The target is a bacterial helix-turn-helix DNA binding domain protein.

Target sequence: MSVETGEFLAMVRRMLRAAGRRVAEADEVELSDLAALRNDVDEVIATAVTSWRSQGRSWATIGEALGISKQGAQQRYGRTPENEGTN

Starting antibody Fv, with its heavy chain (HC) and light chain (LC) each numbered sequentially: VH: QVQLQQSGPGLVKPSQTLSLTCGISGDSVTGSSVLWNWLRQSPSRGLEWLGRTYYRSRWYNDYAVSMKSRITINPDTSRNQFSLQLNSVTPEDTAVYYCARIFEDKSLFDVEMLDVWGRGTLVTVSS VL: QSVLTQPPSASGTPGQRVTISCSGSSSNIGIFEVNWYQQVPGKPPKLLIYYDKHRSSGVSDRFSGSKSGTSASLAISGLQSEDEADYYCEATDYSSFGDVFGGGTKLTVL

Folding the sequences together gives this model.
Amino acid sequence: MSVETGEFLAMVRRMLRAAGRRVAEADEVELSDLAALRNDVDEVIATAVTSWRSQGRSWATIGEALGISKQGAQQRYGRTPENEGTN
Amino acid sequence: QVQLQQSGPGLVKPSQTLSLTCGISGDSVTGSSVLWNWLRQSPSRGLEWLGRTYYRSRWYNDYAVSMKSRITINPDTSRNQFSLQLNSVTPEDTAVYYCARIFEDKSLFDVEMLDVWGRGTLVTVSS
Amino acid sequence: QSVLTQPPSASGTPGQRVTISCSGSSSNIGIFEVNWYQQVPGKPPKLLIYYDKHRSSGVSDRFSGSKSGTSASLAISGLQSEDEADYYCEATDYSSFGDVFGGGTKLTVL
């Protein structure tokens, strides 16, 4: 059985909420581990944006999806040292 | 006090669509800390969660994986209600159907609980 | 076949303490909170316990919940005749991407 992406993300959100509840009763190491997930989320968003760009989607469309301006999306995801200076 | 009023036919023929409606009083279908669910109960399957609809800046649906090919749950903000449509029913869909509210308790990390239930509607699928 | 396993029946006499078990797995009770529902015949389920041990509004302190590992338990102390009902446990299950219930326990007060 396949699961729609929106339903998959809803379960991820419930797992994250459960992680917070567990960490609330755990030690300092687990709080650091939970906090580090911010970087993981940022990384997967960047990967998804890269894929959107390779499909020809505009920075305006990406900005709208992320709740930021076209220029903000370009600034955050189009400016890496490894980028070839694409327009 | 939040109350849920169910309505819809109690007899449906095989291959037809089961349609039920749940009216909400004392709360809003667009509530920011609530989700609006359909469940069913039968002797052979027990209690089963079918799906939900809820509003968080836009409308979302979550459907049980086993049901998603046949189920639709829609809100109606003008009537403050939400509906269930289950397509292509068979006698195995005979059950008491419930609408129910999930409340997300912000003080407990948004833990979810089915805190308000409708009275239930027996739907029999038979020729 | 319910995903969460409960004994099909339980019994006690007035004043006794009874417990109802709920056995799950690492994909549900091992990760997520357990809720308990009471169902009197002919009526819908009613929320009894949420977040493993918190009583719903208006629920007697004779009812208590606990959880350990992949199992949960509902305890009823000072058993009364009005406690005769069906009791269901419930949890989120990530492997089926939804909510799952126990098969229910019919409590008889003798």

All structures and binding effects here are computed and would need confirming by experiment.

HC D110, in CDR-H3, lies against target R17 and forms a salt bridge with it. What does D110G do?

Prediction: The substitution is neutral, and the start remains the running best. Glycine only grazes R17, while target R14 trades its salt bridge with HC D62 for one with LC D99. The R17 bridge seems dispensable here.

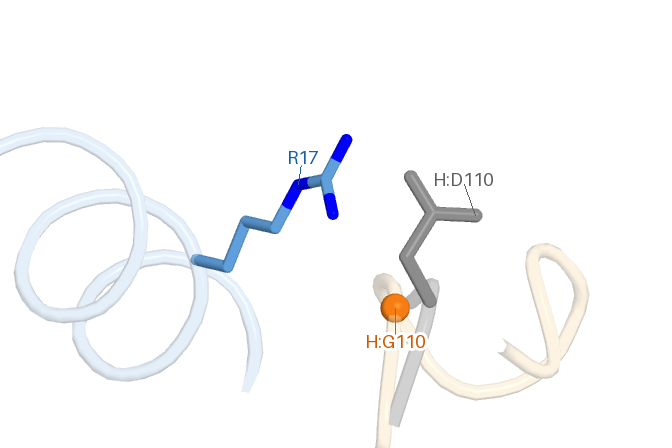
HC D110G beside target R17, with the old side chain gray, the new one orange and target residues blue. These views use one predicted model apiece and draw its polar contacts as dashes; some don't hold up in repeat predictions, and the text doesn't count them.

LC G98, in CDR-L3, just brushes target M11. How does G98D fare?

Prediction: Predicted affinity decreases, and the complex cannot be modelled with confidence. A charged side chain may fit poorly beside the nonpolar methionine, or the loop may need glycine's flexibility.

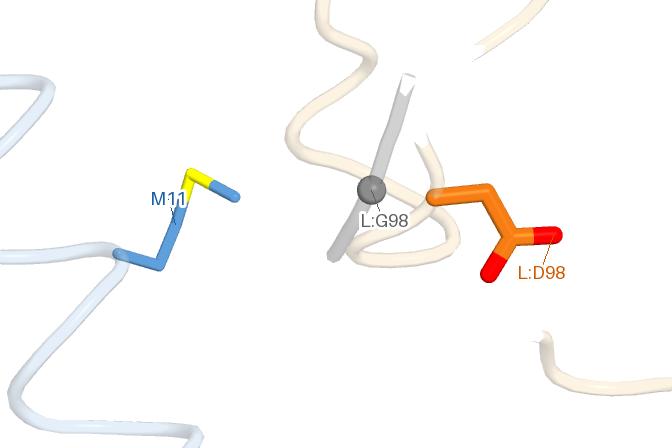
LC G98D with target M11.

What if LC G98D comes with LC F97W, LC G30R and HC V111I? LC F97 nestles among target V3, F8 and M11, the LC G30 backbone hydrogen-bonds to target R22, and HC V111 skims target R21.

Prediction: The predicted loss is large, with no reliable docking. LC G98D is already unfavorable alone; tryptophan may add crowding, and arginine may repel target R22.

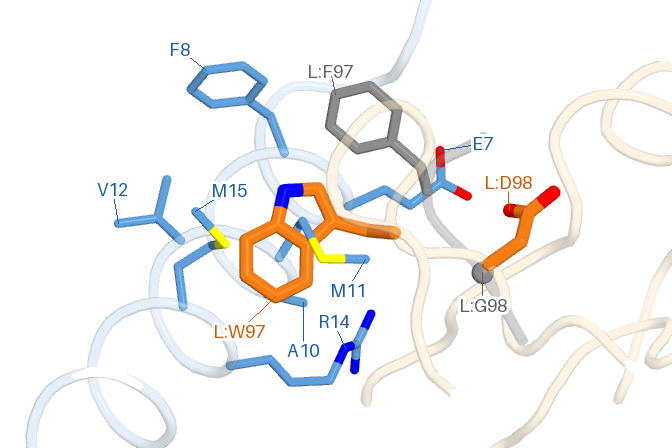
LC F97W and G98D, overlaid on the earlier design's pose, with target F8, M11 and their neighbors.

HC F109 covers target G20, R21 and A24, and its backbone hydrogen-bonds to R21. LC Y51 also leans on R21, and LC G30 bonds to target R22. What follows from HC F109K, LC G30D and LC Y51S?

Prediction: The variant scores level with the running best. Both aromatic contacts disappear, as does HC E104's bridge to target R13. LC D30 adds a salt bridge to target R22, which may compensate.

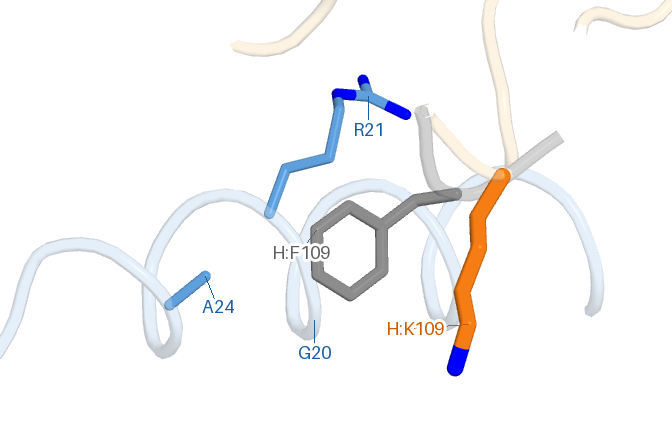
HC F109K with target G20, R21 and A24.

LC Y94, in CDR-L3, rests against target M11 and M15. What is the effect of Y94I?

Prediction: Predicted affinity holds steady. Isoleucine retains only M15, and HC E104's bridge to target R13 lapses. A nonpolar side chain apparently serves here without being aromatic.

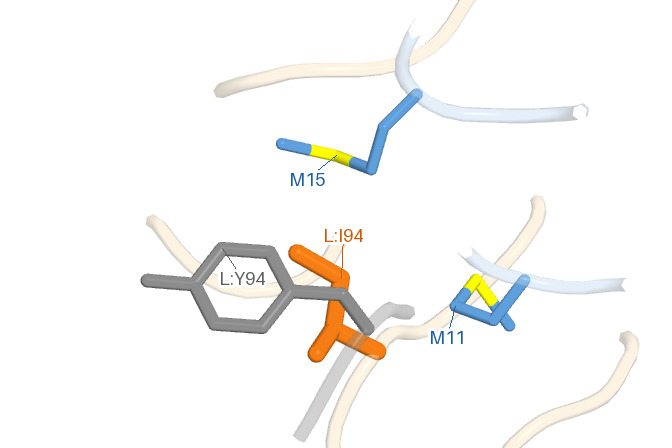
LC Y94I with target M11 and M15.

HC E104 pairs with target R13, LC T92 contacts target M11, and LC Y94 spans M11 and M15. What about HC E104K with LC T92S and Y94F?

Prediction: The combination is predicted to diminish binding, and its placement is uncertain. Reversing a charge beside an arginine is the likeliest cause, though it is not tested alone.

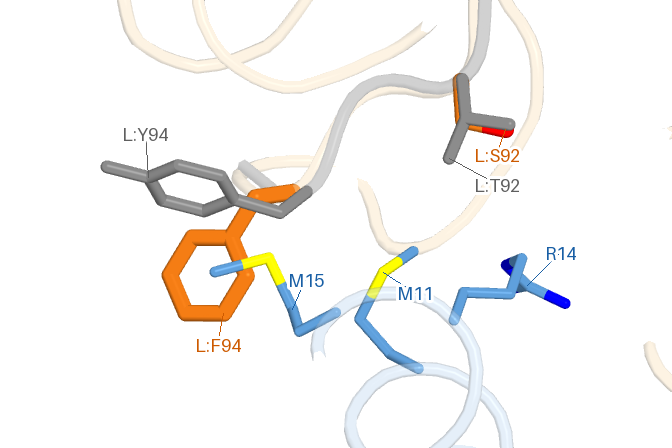
LC Y94F and T92S with target M11, R14 and M15.

What happens with LC F97D, at the ring that sits among target V3, F8 and M11?

Prediction: It scores below the running best and yields no trustworthy complex. These target residues form a hydrophobic patch, where a carboxylate would probably shed water without finding a partner.

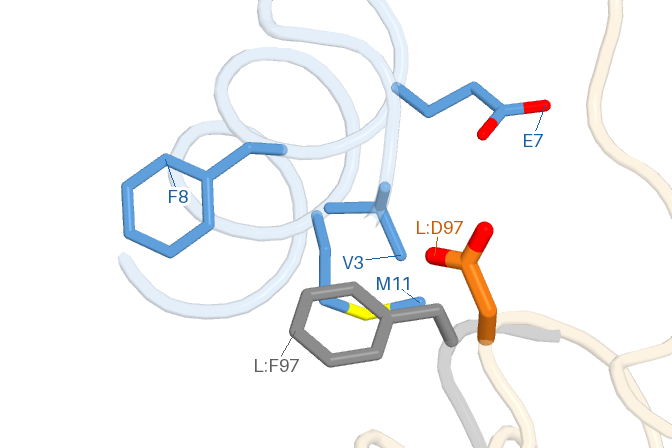
LC F97D with target V3, E7, F8 and M11.

In CDR-H3, HC S107 has no lasting contact, HC L108 and V111 graze target R21, and HC F109 covers target G20, R21 and A24. How do HC S107D, L108N, F109G and V111I fare together?

Prediction: They are predicted to be neutral. Glycine keeps the backbone hydrogen bond to R21, and LC E33 settles against that arginine, so the ring appears unnecessary.

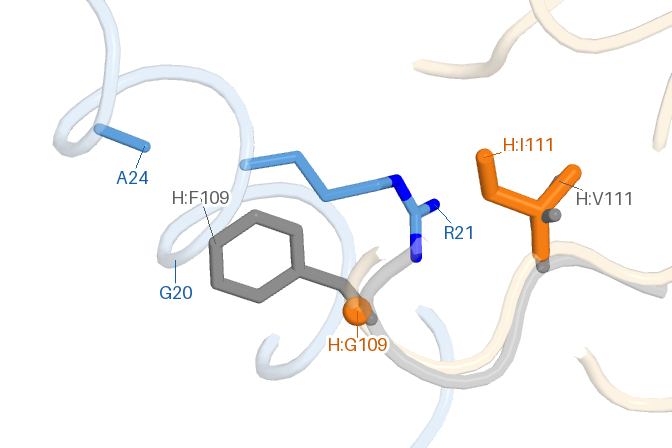
HC F109G and V111I with target G20, R21 and A24.

HC R52 sits near the like-charged target R14, LC Y51 contacts target R21, LC T92 meets target M11, and LC G98 brushes it. What comes of HC R52W with LC Y51D, T92Q and G98I?

Prediction: The result is a predicted loss, without a dependable binding geometry. Any relief of repulsion may be outweighed by crowding near target M11, but no single substitution can be blamed.

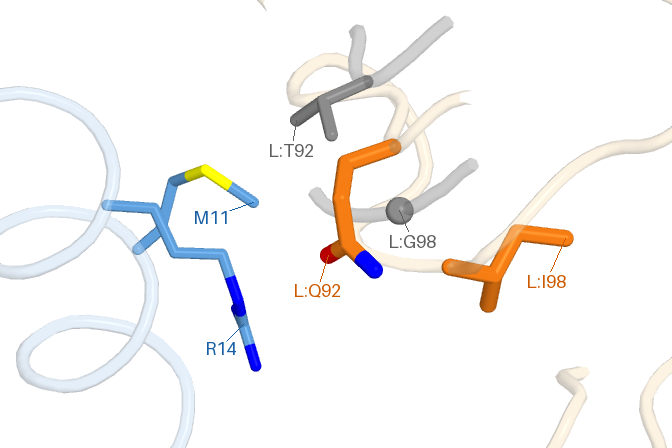
LC T92Q and G98I with target M11 and R14.

In CDR-L1, LC F32 lies across target R14, M15 and A18, and LC E33 forms a salt bridge with target R21. LC D93 lightly touches target M11. What do LC F32S, E33G and D93E do?

Prediction: Predicted affinity decreases sharply, and the model finds no convincing arrangement. Removing a broad nonpolar contact and a charge pair together plausibly strips the loop of its grip.

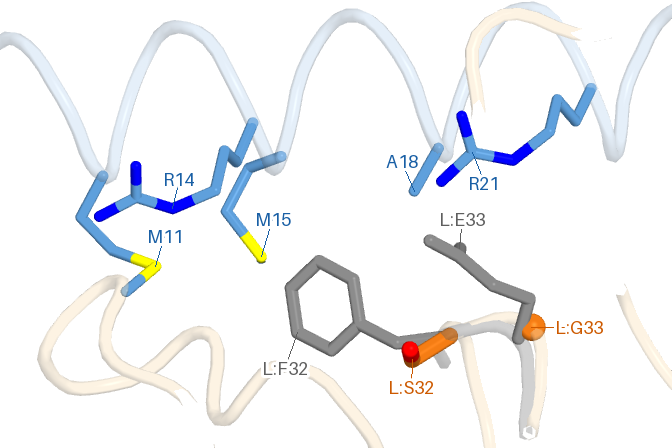
LC F32S and E33G, overlaid on the earlier design's pose, with target M11, R14, M15, A18 and R21.

HC Y54 and N61, in CDR-H2, skim target A10 and E7 respectively; HC F109 lies over target R21 and its neighbors, and HC D110 pairs with target R17. What about HC Y54L, N61D, F109N and D110N?

Prediction: Predicted binding is essentially unchanged. The faint CDR-H2 contacts vanish, but HC N109 keeps the backbone bond to target R21 and HC N110 hydrogen-bonds to target R17, perhaps enough to stand in.

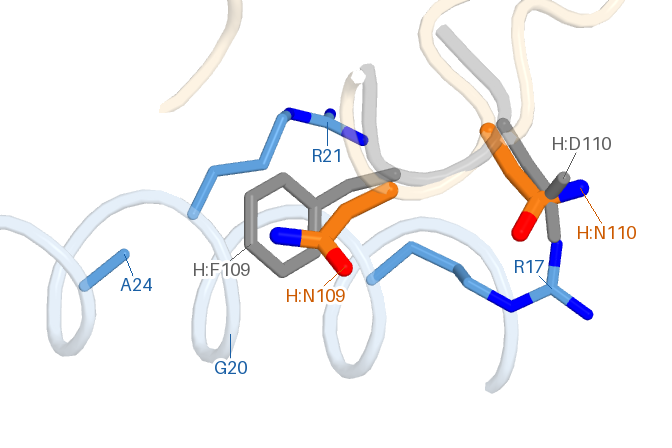
HC F109N and D110N with target R17, G20, R21 and A24.

What does HC F109G do alone, removing the ring from target G20, R21 and A24?

Prediction: It is predicted to boost binding and becomes the running best. The backbone bond survives, HC V111 and LC E33 close around target R21, and LC T92 hydrogen-bonds to target R14, although HC D62 loses its R14 bridge. Removing bulk may let the loops seat better. The accompanying substitutions presumably masked this benefit earlier.

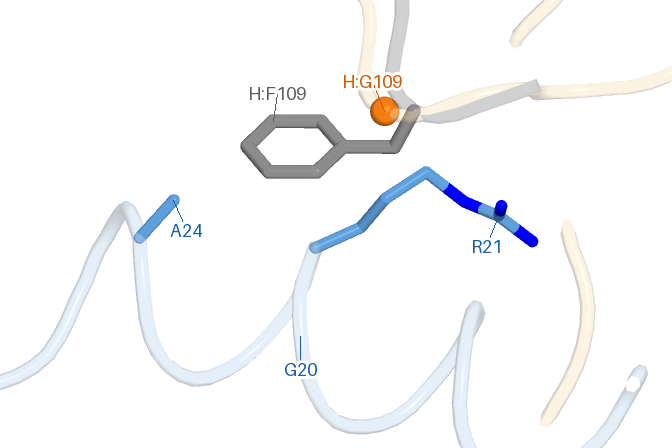
HC F109G with target G20, R21 and A24.

LC E33 and D99 now form salt bridges with target R21 and R14 respectively. LC Y51 flanks R21, and HC N61 grazes target E7. How do HC N61Q and LC E33Q, Y51N and D99N fare?

Prediction: This variant scores below the running best. LC Q33 offers target R21 only a hydrogen bond, and both asparagines make faint contact. Target R14 regains HC D62 but loses its bonds to HC E112 and LC T92. Weaker pairing with both arginines may be responsible.

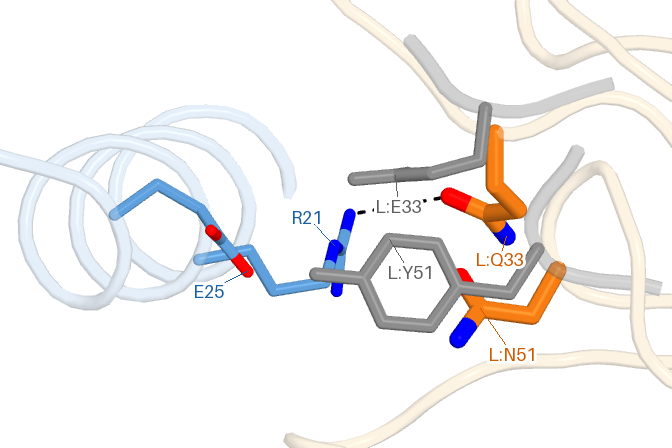
LC E33Q and Y51N with target R21 and E25.

HC K106, in CDR-H3, has no stable contact, and HC D110 pairs with target R17. LC T92 touches target M11 and R14, hydrogen-bonding to the latter. What follows from HC K106E, HC D110G and LC T92I?

Prediction: Predicted affinity increases, and all three are carried forward. HC E106 takes over the R17 salt bridge, while LC I92 keeps both packing contacts without the hydrogen bond. Swapping a positive charge for a negative one likely suits this arginine-rich helix, though the credit cannot be divided.

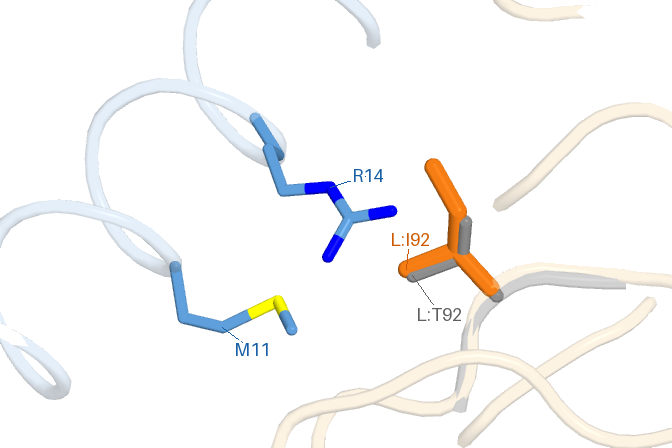
LC T92I with target M11 and R14.

HC Y54 and N61 skim target A10 and E7, LC Y94 rests against target M11 and M15, and LC D99 pairs with target R14. What is the effect of HC Y54T and N61I with LC Y94D and D99V?

Prediction: They are predicted to be strongly deleterious. LC D94 still meets both methionines, and LC V99 loses target R14. A charge against nonpolar surface and a lost polar partner could both contribute.

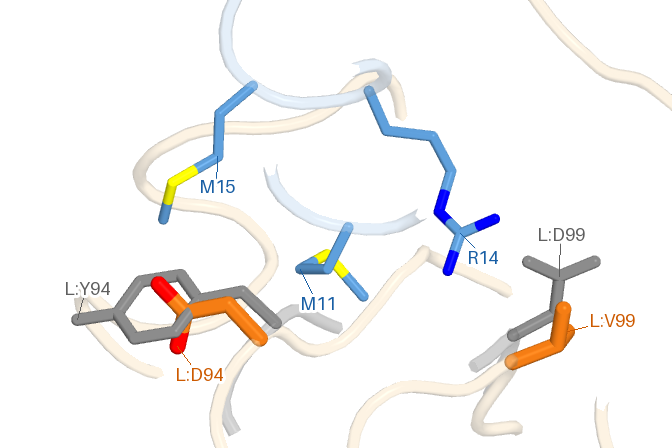
LC Y94D and D99V with target M11, R14 and M15.

HC L35, in CDR-H1, and LC S96 make no lasting contact. LC I31 brushes target M15, A18 and R22, and LC D99 pairs with target R14. What about HC L35Y with LC I31V, S96L and D99N?

Prediction: A predicted gain makes this the running best. HC Y35 reaches target R13 with a new hydrogen bond, a plausible contributor, while LC V31 and L96 touch little or nothing. LC N99 hydrogen-bonds to target R14 this time, so its effect may depend on its surroundings.

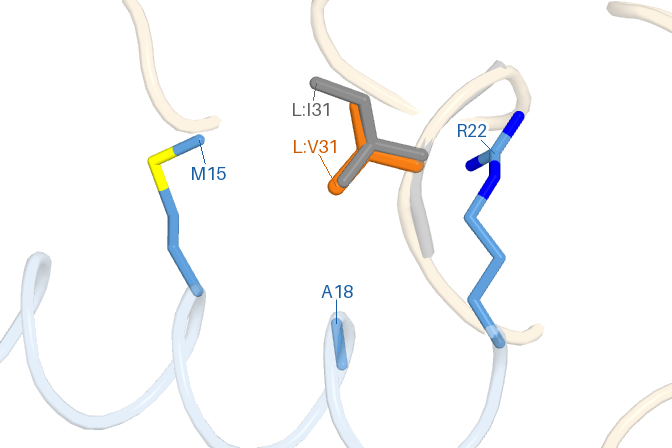
LC I31V with target M15, A18 and R22.

HC V111 now presses against target R21. What does V111I do?

Prediction: It is neutral and is not retained. Isoleucine makes the same contact, so the extra carbon seems to add little.

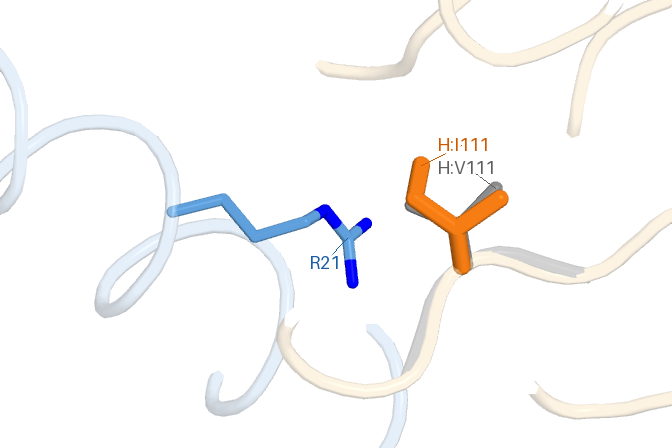
HC V111I with target R21.

LC F32 still lies across target R14, M15 and A18. How does F32K fare?

Prediction: It scores far below the running best. The ring's packing is gone, lysine sits near the like-charged target R21, and LC N99 loses its bond to target R14. Lost nonpolar contact and repulsion probably compound each other.

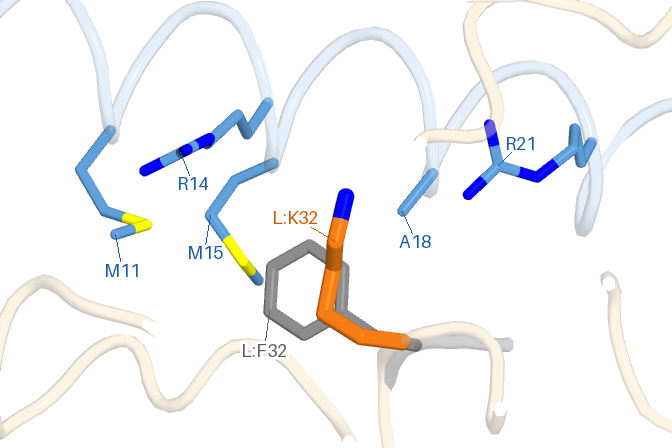
LC F32K with target M11, R14, M15, A18 and R21.

The best design overall carries HC L35Y, K106E, F109G and D110G with LC I31V, T92I, S96L and D99N. Its interface is confidently modelled, and its predicted affinity is far above that of the start.

Final sequence: VH: QVQLQQSGPGLVKPSQTLSLTCGISGDSVTGSSVYWNWLRQSPSRGLEWLGRTYYRSRWYNDYAVSMKSRITINPDTSRNQFSLQLNSVTPEDTAVYYCARIFEDESLGGVEMLDVWGRGTLVTVSS VL: QSVLTQPPSASGTPGQRVTISCSGSSSNIGVFEVNWYQQVPGKPPKLLIYYDKHRSSGVSDRFSGSKSGTSASLAISGLQSEDEADYYCEAIDYSLFGNVFGGGTKLTVL

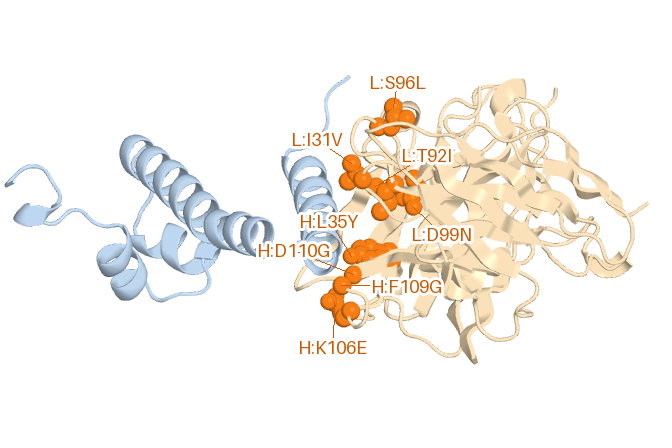
The final complex, with the target pale blue, the binder pale orange and side chains that differ from the start as orange spheres.

What does this target want from a binder? The predictions favor nonpolar side chains against its hydrophobic face: phenylalanine at LC 32 over target M15 and A18, phenylalanine at LC 97 among target V3, F8 and M11, and uncharged packing residues at LC 92 and 94. They also favor acids or hydrogen-bonding partners for its arginines: HC Y35 and E104 for R13, HC E112 and LC N99 for R14, HC E104 and E106 for R17, and LC E33 for R21. Glycine is favored at HC 109, where the backbone supplies the contact, and at LC 98. The predictions argue against charges on the hydrophobic patch, new positive charges beside the arginines, and loss of the LC F32 ring.